# Fitting a minibinder to a C-type lectin domain

How can a small protein cover a surface that mixes greasy side chains, aromatic rings, charges and exposed loop backbone? Burying nonpolar atoms usually pays, but each polar group stripped of water needs a new partner. That was the problem posed by a site on C-type lectin domain family 17, member A-like isoform X3, from Palaemonidae.

Target sequence: MGFLETSFFTSLVIGSLTVLADATCYLPFEDIGGRCLYVDPLESGSYYEMRLFCSRLGQGSQLAILDDADTLKAVIDYIKIQGLDHSHYWVGASDEEHENIWEWADGSSVRMGAPFWKYDCNSSGFPLRPQVDYDRNCAALDSNYHFLMADFPCLGDKGLVPFAPICQGVLRAGEGEGEEEKEWFL

Starting binder, 67 residues: MKVKVYVNGEENEWFPTSKDTKEEILEFFEDIFDAKFENPDFEEDSVSASLYDKEIDETLDFKFVVE

Here is the predicted structure of the unmutated complex.
Amino acid sequence: MGFLETSFFTSLVIGSLTVLADATCYLPFEDIGGRCLYVDPLESGSYYEMRLFCSRLGQGSQLAILDDADTLKAVIDYIKIQGLDHSHYWVGASDEEHENIWEWADGSSVRMGAPFWKYDCNSSGFPLRPQVDYDRNCAALDSNYHFLMADFPCLGDKGLVPFAPICQGVLRAGEGEGEEEKEWFL
Amino acid sequence: MKVKVYVNGEENEWFPTSKDTKEEILEFFEDIFDAKFENPDFEEDSVSASLYDKEIDETLDFKFVVE
């Protein structure tokens, strides 16, 4: 039963959690772009309602932190491939605490510009949202613009496109079940 | 690698990516915009190309600077 002996196996592995631990996600989350995400187009509501929805899934889940370009791309691909392209999707970014300073739910700064944010269709070639607007303090993937991020009113708008959640749970790490980990994402 | 994007001359922040080549960076954006870059101009540390963005009916001029 050769290669899988404990001592030999540990000496051959790379120190990456995603390589060593056979990282998986707890249901209902799926591994999308290296994150445990749950995309639910059947739910809709305000940023606050969808944040609460995510928190009630357990496992310390929250609106998704899509701070990595490769993860964002994977989410966009997932939405398109799965046919989930008729909703906007709330993500865990806002400037509610400090106007025009955008932060993810973990307090980290949101990168501006491409590839994360959409640009205005009438911009002089500047692809930036968010714009300074005291009524648009929450971020969602815009189904009307390639699912790049845009700033929206946190209560949603009354348009025809609903706002659904993308929730982020914890990675099922090899060092534990996840229930005891306090810094479970990243 | 790290990438800095210019869209119609407007500078954006650097971002890290797992992509290894300038061609892969072009493909990344082609997939998002559902479009193809035309006439890419490859240089040592950059590539410039344009694509048509059907959502706004405009051609966007991109430059990607890599480290």
């Amino acid at each position: 039963m050769g290669f899988l002996e404990t001592s030999f196996f540990t000496s051959l592995v790379i120190g990456s959690l995603t390589v060593l631990a056979d990282a998986t996600c707890y249901l209902p989350f799926e591994d999308i772009g290296g994150r445990c995400l749950y995309v639910d187009p059947l739910e809709s509501g305000s940023y606050y309602e969808m944040r609460l929805f995510c928190s009630r899934l357990g496992q310390g889940s929250q609106l998704a932190i899509l701070d990595d370009a490769d993860t964002l791309k994977a989410v966009i691909d997932y939405i398109k491939i799965q046919g989930l392209d008729h909703s906007h999707y709330w993500v865990g970014a806002s400037d509610e605490e400090h106007e025009n300073i955008w932060e993810w739910a973990d307090g980290s700064s949101v990168r501006m510009g491409a590839p994360f944010w959409k640009y205005d269709c009438n911009s002089s070639g500047f692809p930036l949202r968010p714009q300074v607007d005291y009524d648009r303090n929450c971020a969602a993937l815009d189904s009307n613009y390639h699912f790049l991020m845009a700033d929206f009113p946190c209560l949603g708008d009354k348009g025809l496109v609903p706002f659904a959640p993308i929730c982020q749970g914890v990675l099922r790490a090899g060092e534990g079940e996840g229930e005891e980990e306090k810094e479970w994402f990243l | 690698m790290k990438v800095k994007v210019y869209v119609n001359g407007e500078e954006n922040e650097w971002f890290p990516t797992s992509k290894d080549t300038k061609e892969e960076i072009l493909e990344f954006f082609e997939d998002i915009f559902d479009a193809k870059f035309e006439n890419p101009d490859f240089e040592e540390d950059s590539v410039s190309a344009s694509l048509y963005d059907k959502e706004i009916d405009e051609t966007l001029d991109f430059k990607f600077v890599v480290e």

All structures and outcomes here came from a computed model, so they are plausible but unconfirmed by measurement. Each candidate carried several swaps and was compared with the current lead, the best design up to that point. Residues named with numbers up to 67 belong to the binder, and those with higher numbers to the target.

## F28L and F29Y

These two helix swaps greatly reduced predicted binding. F28 had rested against target A69, K73 and P115, whereas the smaller leucine reached only K73. Tyrosine at 29 kept P115 but lost A114, as did binder V5 and N12. The two phenylalanines probably fitted this largely nonpolar patch better, though their contributions could not be separated.

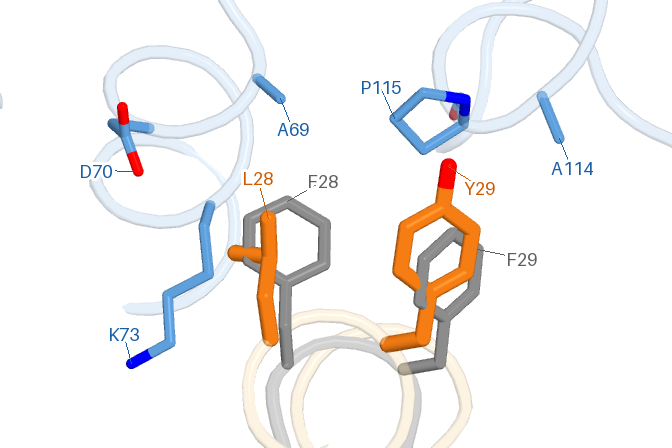
F28L and F29Y, with old side chains in gray, new ones in orange, and target residues including A69, K73, A114 and P115 in blue. Here and below, any dashes link polar atoms that lie close in one sampled model; the text follows the consensus of the predictions, so the two can differ.

## N12V, D31Q, I32L and L60W

Predicted binding was sharply reduced for this candidate. Valine lost the hydrogen bond from N12 to the backbone of target A114, and glutamine replaced the D31 salt bridge to K73 with a hydrogen bond. Leucine, branched differently from isoleucine, lost I76 and K80. New packing by V12 on target F126 and L128, and by W60 on Y119 and C121, apparently could not compensate.

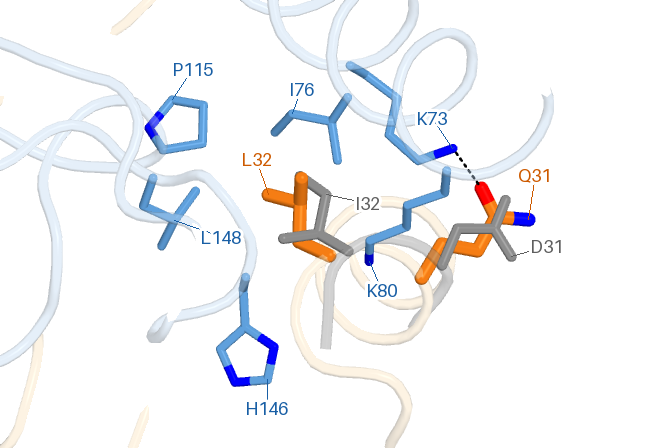
I32L and D31Q beside target K73, I76, K80 and L148.

## D34E and E55Y

This pair left predicted binding essentially unchanged. The longer E34 formed a salt bridge with target K80, and Y55 added N144 to that position's contacts with Y145 and H146, while binder I56 lost Y145. Extra contacts brought no clear advantage, and the starting design remained the current lead.

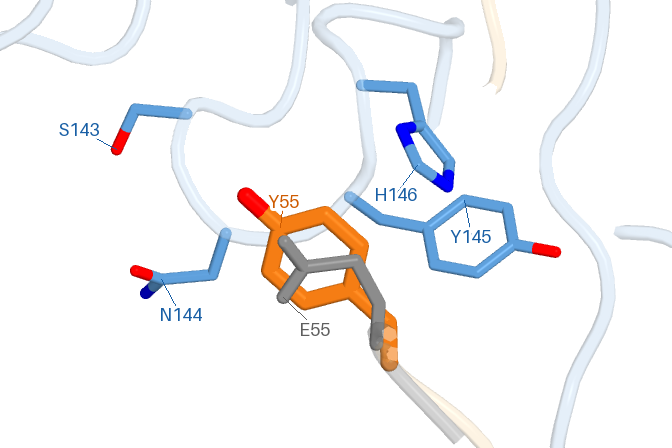
E55Y beside target N144, Y145 and H146.

## E10F, I32S, F33V and D53N

Together, these swaps greatly reduced predicted binding. The binder could not be placed reliably, so its new contacts were unknown. I32 and F33 had both covered target L148, and D53 had hydrogen-bonded to Y145 and H146. Shrinking two neighbouring hydrophobic side chains was a plausible cause, but no swap was isolated.

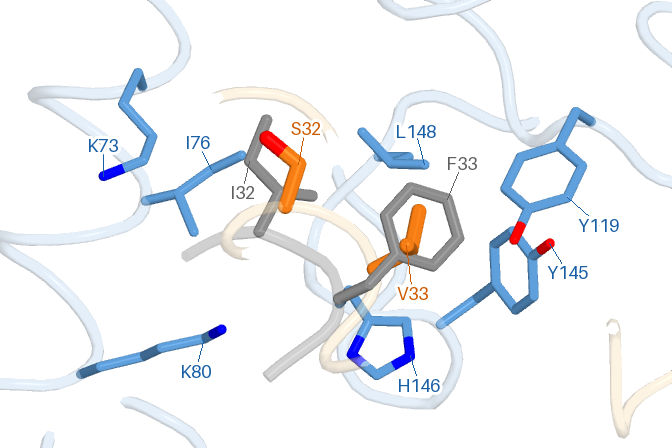
I32S and F33V with target I76, H146 and L148.

## E10T and L60I

Predicted binding stayed about the same. Both positions lay at the margin of the interface: residue 10 grazed target G125 before and after, and residue 60 did likewise with Y145. Binder F29 lost A114 without evident cost, and neither swap was kept.

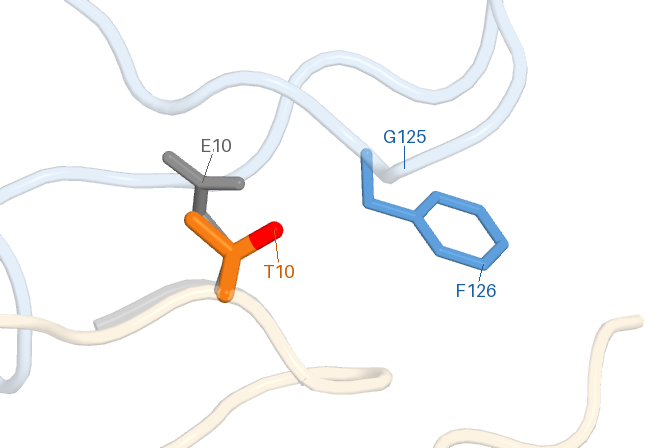
E10T near target G125 and F126.

## F28Y and I56D

Here predicted binding was reduced. Y28 preserved the ring's packing and added a hydrogen bond to the backbone of target A69. In a binder loop, aspartate at 56 kept Y145 but lost C121 and brought negative charge close to target D120. Repulsion and lost packing made I56D the likelier culprit.

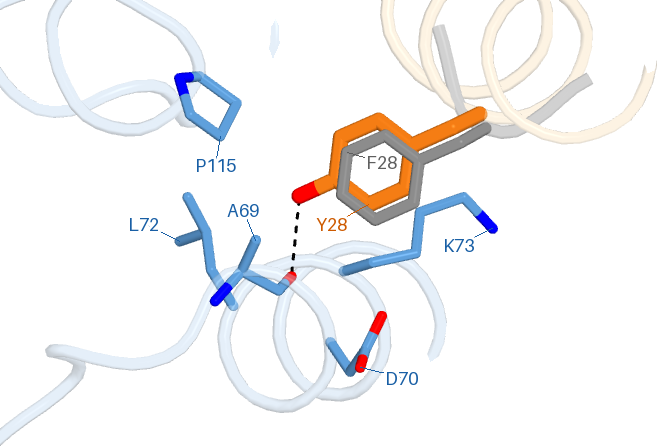
F28Y beside target A69, K73 and P115.

## V7L, S18Y, F28Y and E55L

These swaps made no appreciable difference to predicted binding and were not carried forward. L7 reached target Y119, Y18 traded a side-chain hydrogen bond to D70 for packing, and L55 still lay against Y145 and H146. Y28 made the same contacts as in the previous candidate, suggesting that tyrosine was tolerated there, although gains and losses could have cancelled.

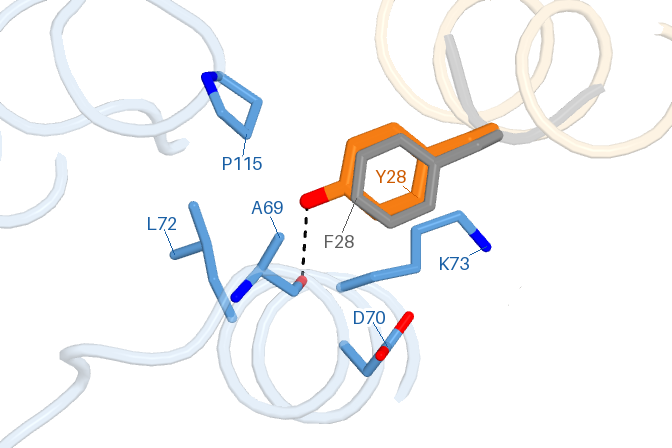
F28Y among target A69, D70, L72, K73 and P115.

## V5M, E13F, K19N and D53S

A large reduction in predicted binding followed, and no dependable arrangement of the complex emerged. Previously, V5 had touched target A114, E13 had lain along R111 and M112, and K19 had only brushed D70. As in the other candidate that could not be placed, D53 was replaced, hinting that its hydrogen bonds to Y145 and H146 mattered.

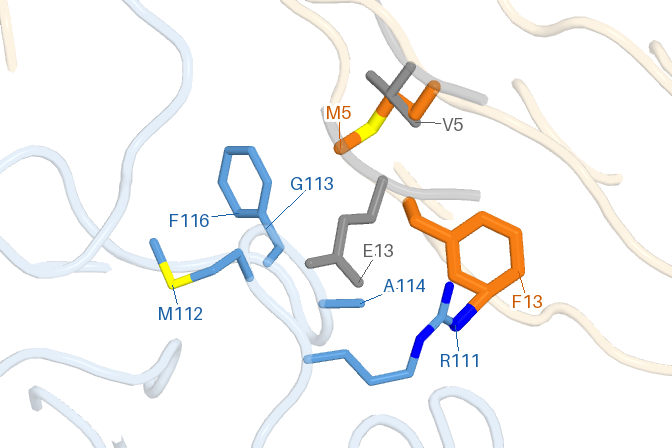
E13F and V5M with target R111, M112 and A114.

## E13Q and F29L

Predicted binding was strongly reduced. Q13 hydrogen-bonded to the backbone of target M112 but gave up the glutamate's packing on R111 and M112. L29 lost A114 and scarcely reached P115, while binder I32 lost I76 and K80. Removing the ring may have loosened the seating of the helix.

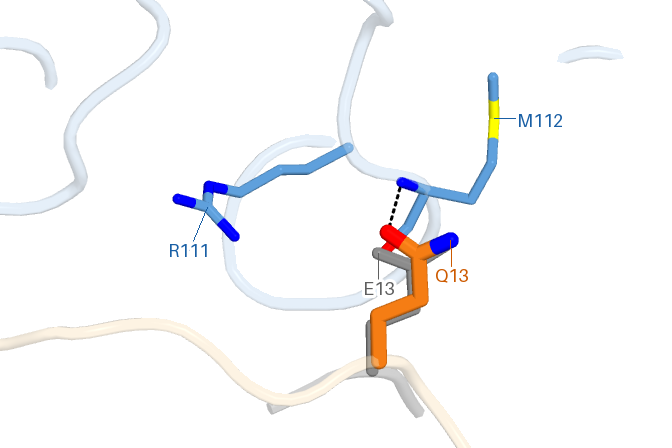
E13Q beside target R111 and M112.

## E10F, K19L, E58K and E67S

This candidate improved predicted binding and became the current lead, carrying all four swaps forward. The contacts did not explain why. Loop residues E10 and K19 had only skimmed the target, strand residues E58 and E67 had made no lasting contact, and none of the replacements engaged it steadily. The binder's less negative net charge was one possible contributor.

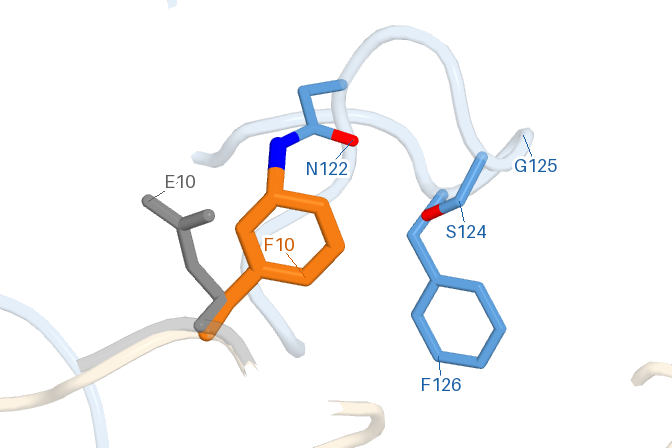
E10F near target S124, G125 and F126.

## N8Y, F15Y, F29M and F33Y

Against the new lead, predicted binding was greatly reduced. F15, on the second strand, had nestled against target A69, A114 and P115; tyrosine left all three and merely grazed D68 and R111, perhaps because its hydroxyl was costly to bury. Y33 lost target Y119, and binder W14 lost its backbone hydrogen bond to R111. M29 kept P115, and Y8 gained Y119 and P127, without rescuing the candidate.

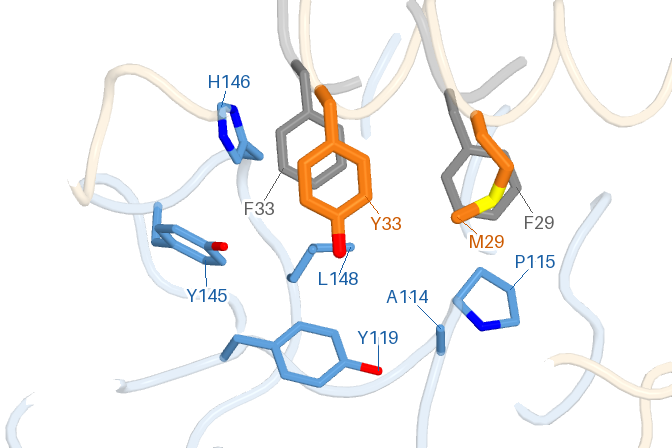
F33Y and F29M beside target P115, Y119, H146 and L148.

## F10S, E11S, I32Q and D34E

This set cut predicted binding severely. Positions 10 and 11 had no steady target contact before or after, and E34 again paired with K80. Glutamine at 32 kept L148 and hydrogen-bonded to the P115 backbone, but lost K73, I76 and K80. Since D34E had appeared earlier in a neutral candidate, suspicion fell on placing a polar amide where isoleucine had packed.

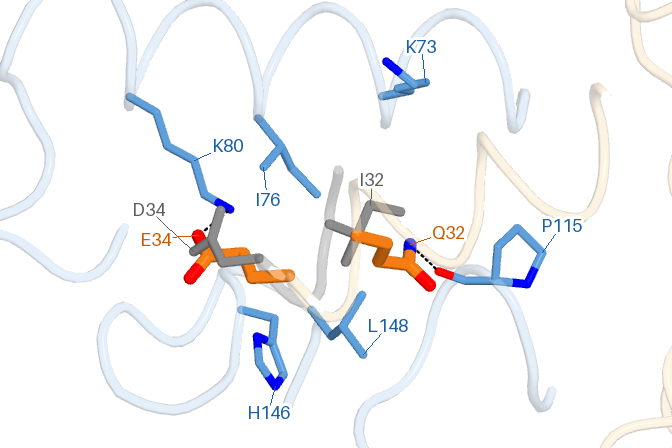
I32Q and D34E beside target K73, I76, K80 and L148.

## N12G and S18K

Predicted binding was improved, and both loop swaps joined the current lead. Glycine gave up the asparagine's hydrogen bond to target A114, but neighbouring E13 gained a backbone-to-backbone hydrogen bond with M112 and packing on R111. Binder F15 exchanged A114 for F116. K18 kept the backbone hydrogen bond to target D70, replacing the serine's side-chain bond with packing.

Glycine's flexibility may have let the loop settle against the target in a way the earlier valine could not. Lysine's positive charge near D70 may also have helped, so the credit could not be divided.

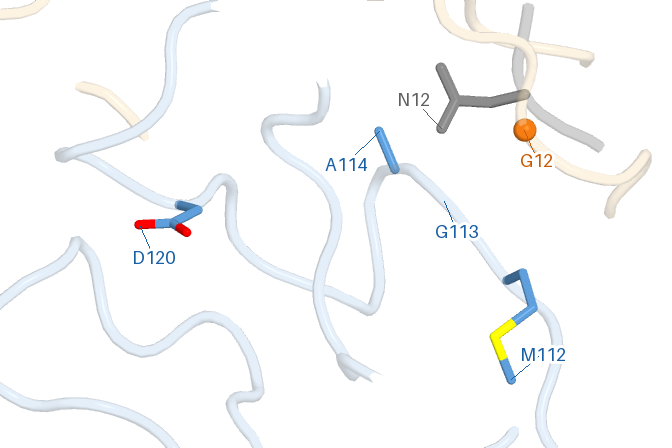
N12G beside target M112, G113 and A114.

## F28Q and F33W

These helix swaps reduced predicted binding. Q28 gained a hydrogen bond to target D70 but lost A69 and P115, just as leucine had. F33 had contacted Y119, Y145, H146 and L148; the bulkier tryptophan hydrogen-bonded to Y145 but packed against only the last two. The new polar bonds seemed a poor exchange for the lost packing.

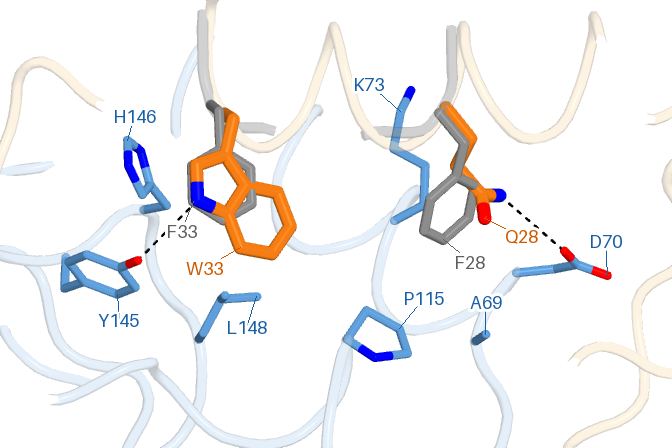
F33W and F28Q with target A69, D70, P115, Y145 and H146.

## V7L, F10Y, W14P and K18N

Predicted binding was effectively unchanged, so the current lead stood. In that lead, F10 now lay against target G125, F126, P127 and L128, of which tyrosine retained only P127. L7 touched Y119 as valine had. P14 and N18 preserved the backbone hydrogen bonds to R111 and D70, respectively, which probably explained why such different side chains were tolerated.

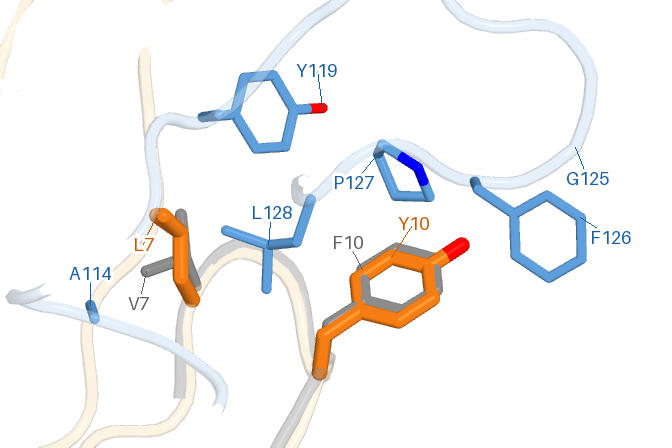
F10Y and V7L near target Y119, F126, P127 and L128.

## F15V, F29M, E55Q and K58A

The outcome was reduced predicted binding. The small V15 kept target F116 but lost A69 and P115, and M29 lost A114. Binder E13 also lost its backbone pairing with M112. Q55 retained its contacts and K58 had only brushed C121, so the two missing rings were the more probable cause.

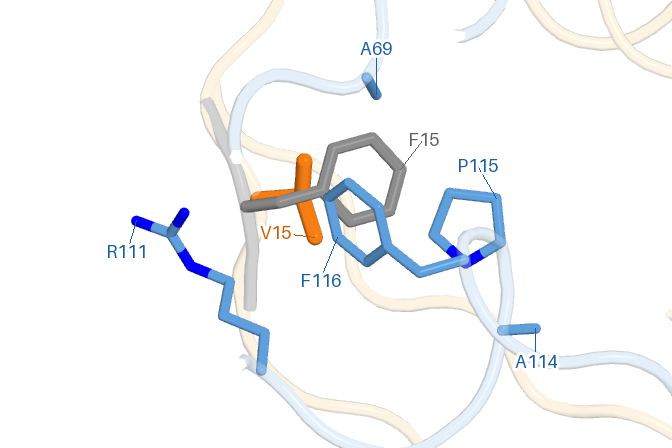
F15V with target A69, P115 and F116.

## F15L and F29M

With this pair, predicted binding was greatly reduced. L15 kept target P115 and F116 and reached R111 but lost A69. Once more, M29 lost A114 and E13 lost its pairing with M112. Hydrophobicity alone seemed insufficient to replace the rings, although the contacts did not explain why this candidate fared worse than the valine one.

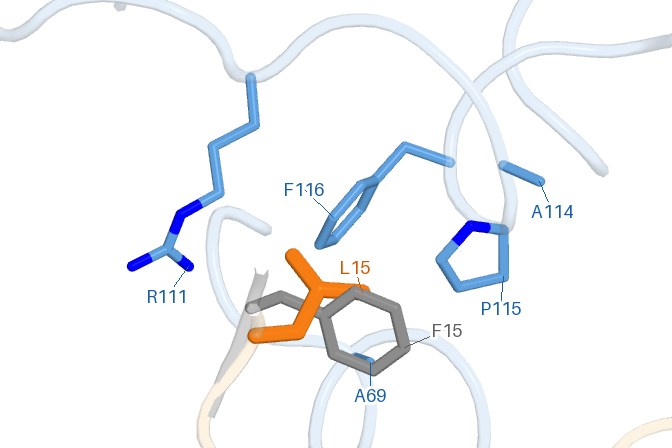
F15L with target A69, R111, P115 and F116.

## The final design: E10F, N12G, S18K, K19L, E58K and E67S

The best design overall was the lead produced by N12G and S18K. Its predicted binding was greatly improved over the start, and its interface was modelled with confidence.

Final binder: MKVKVYVNGFEGEWFPTKLDTKEEILEFFEDIFDAKFENPDFEEDSVSASLYDKEIDKTLDFKFVVS

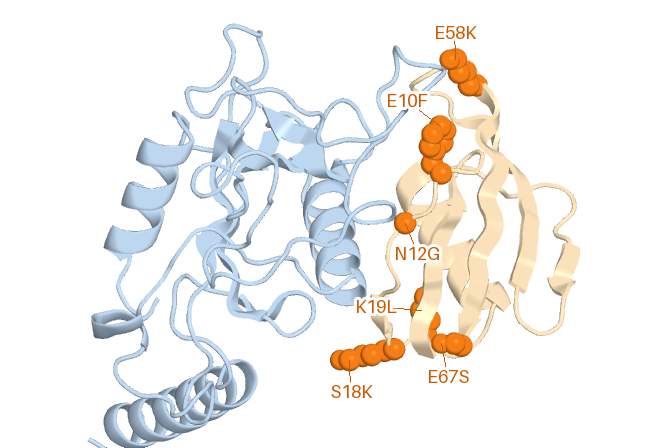
The whole final complex, with the target pale blue, the binder pale orange and side chains that differ from the start as orange spheres.

## What this target wants from a binder

The predictions favored a closely fitted hydrophobic centre: binder F15, F28 and F29 around target P115, I32 against I76 and L148, and F33 against Y119, Y145, H146 and L148. Apart from one carrying tyrosine at 28, every candidate that altered this centre had reduced predicted binding, though no swap was tested alone.

Around it, they favored keeping binder D31 paired with target K73, D53 bonded to Y145 and H146, and backbone hydrogen bonds from positions 13, 14 and 18 to M112, R111 and D70. Glycine at 12 with lysine at 18 suited this arrangement, while positions 7, 10, 14, 18 and 55 accepted some variety.

The predictions argued against shrinking the central rings, making position 32 polar, placing an acid at 56 near target D120, or trading central packing for an extra hydrogen bond.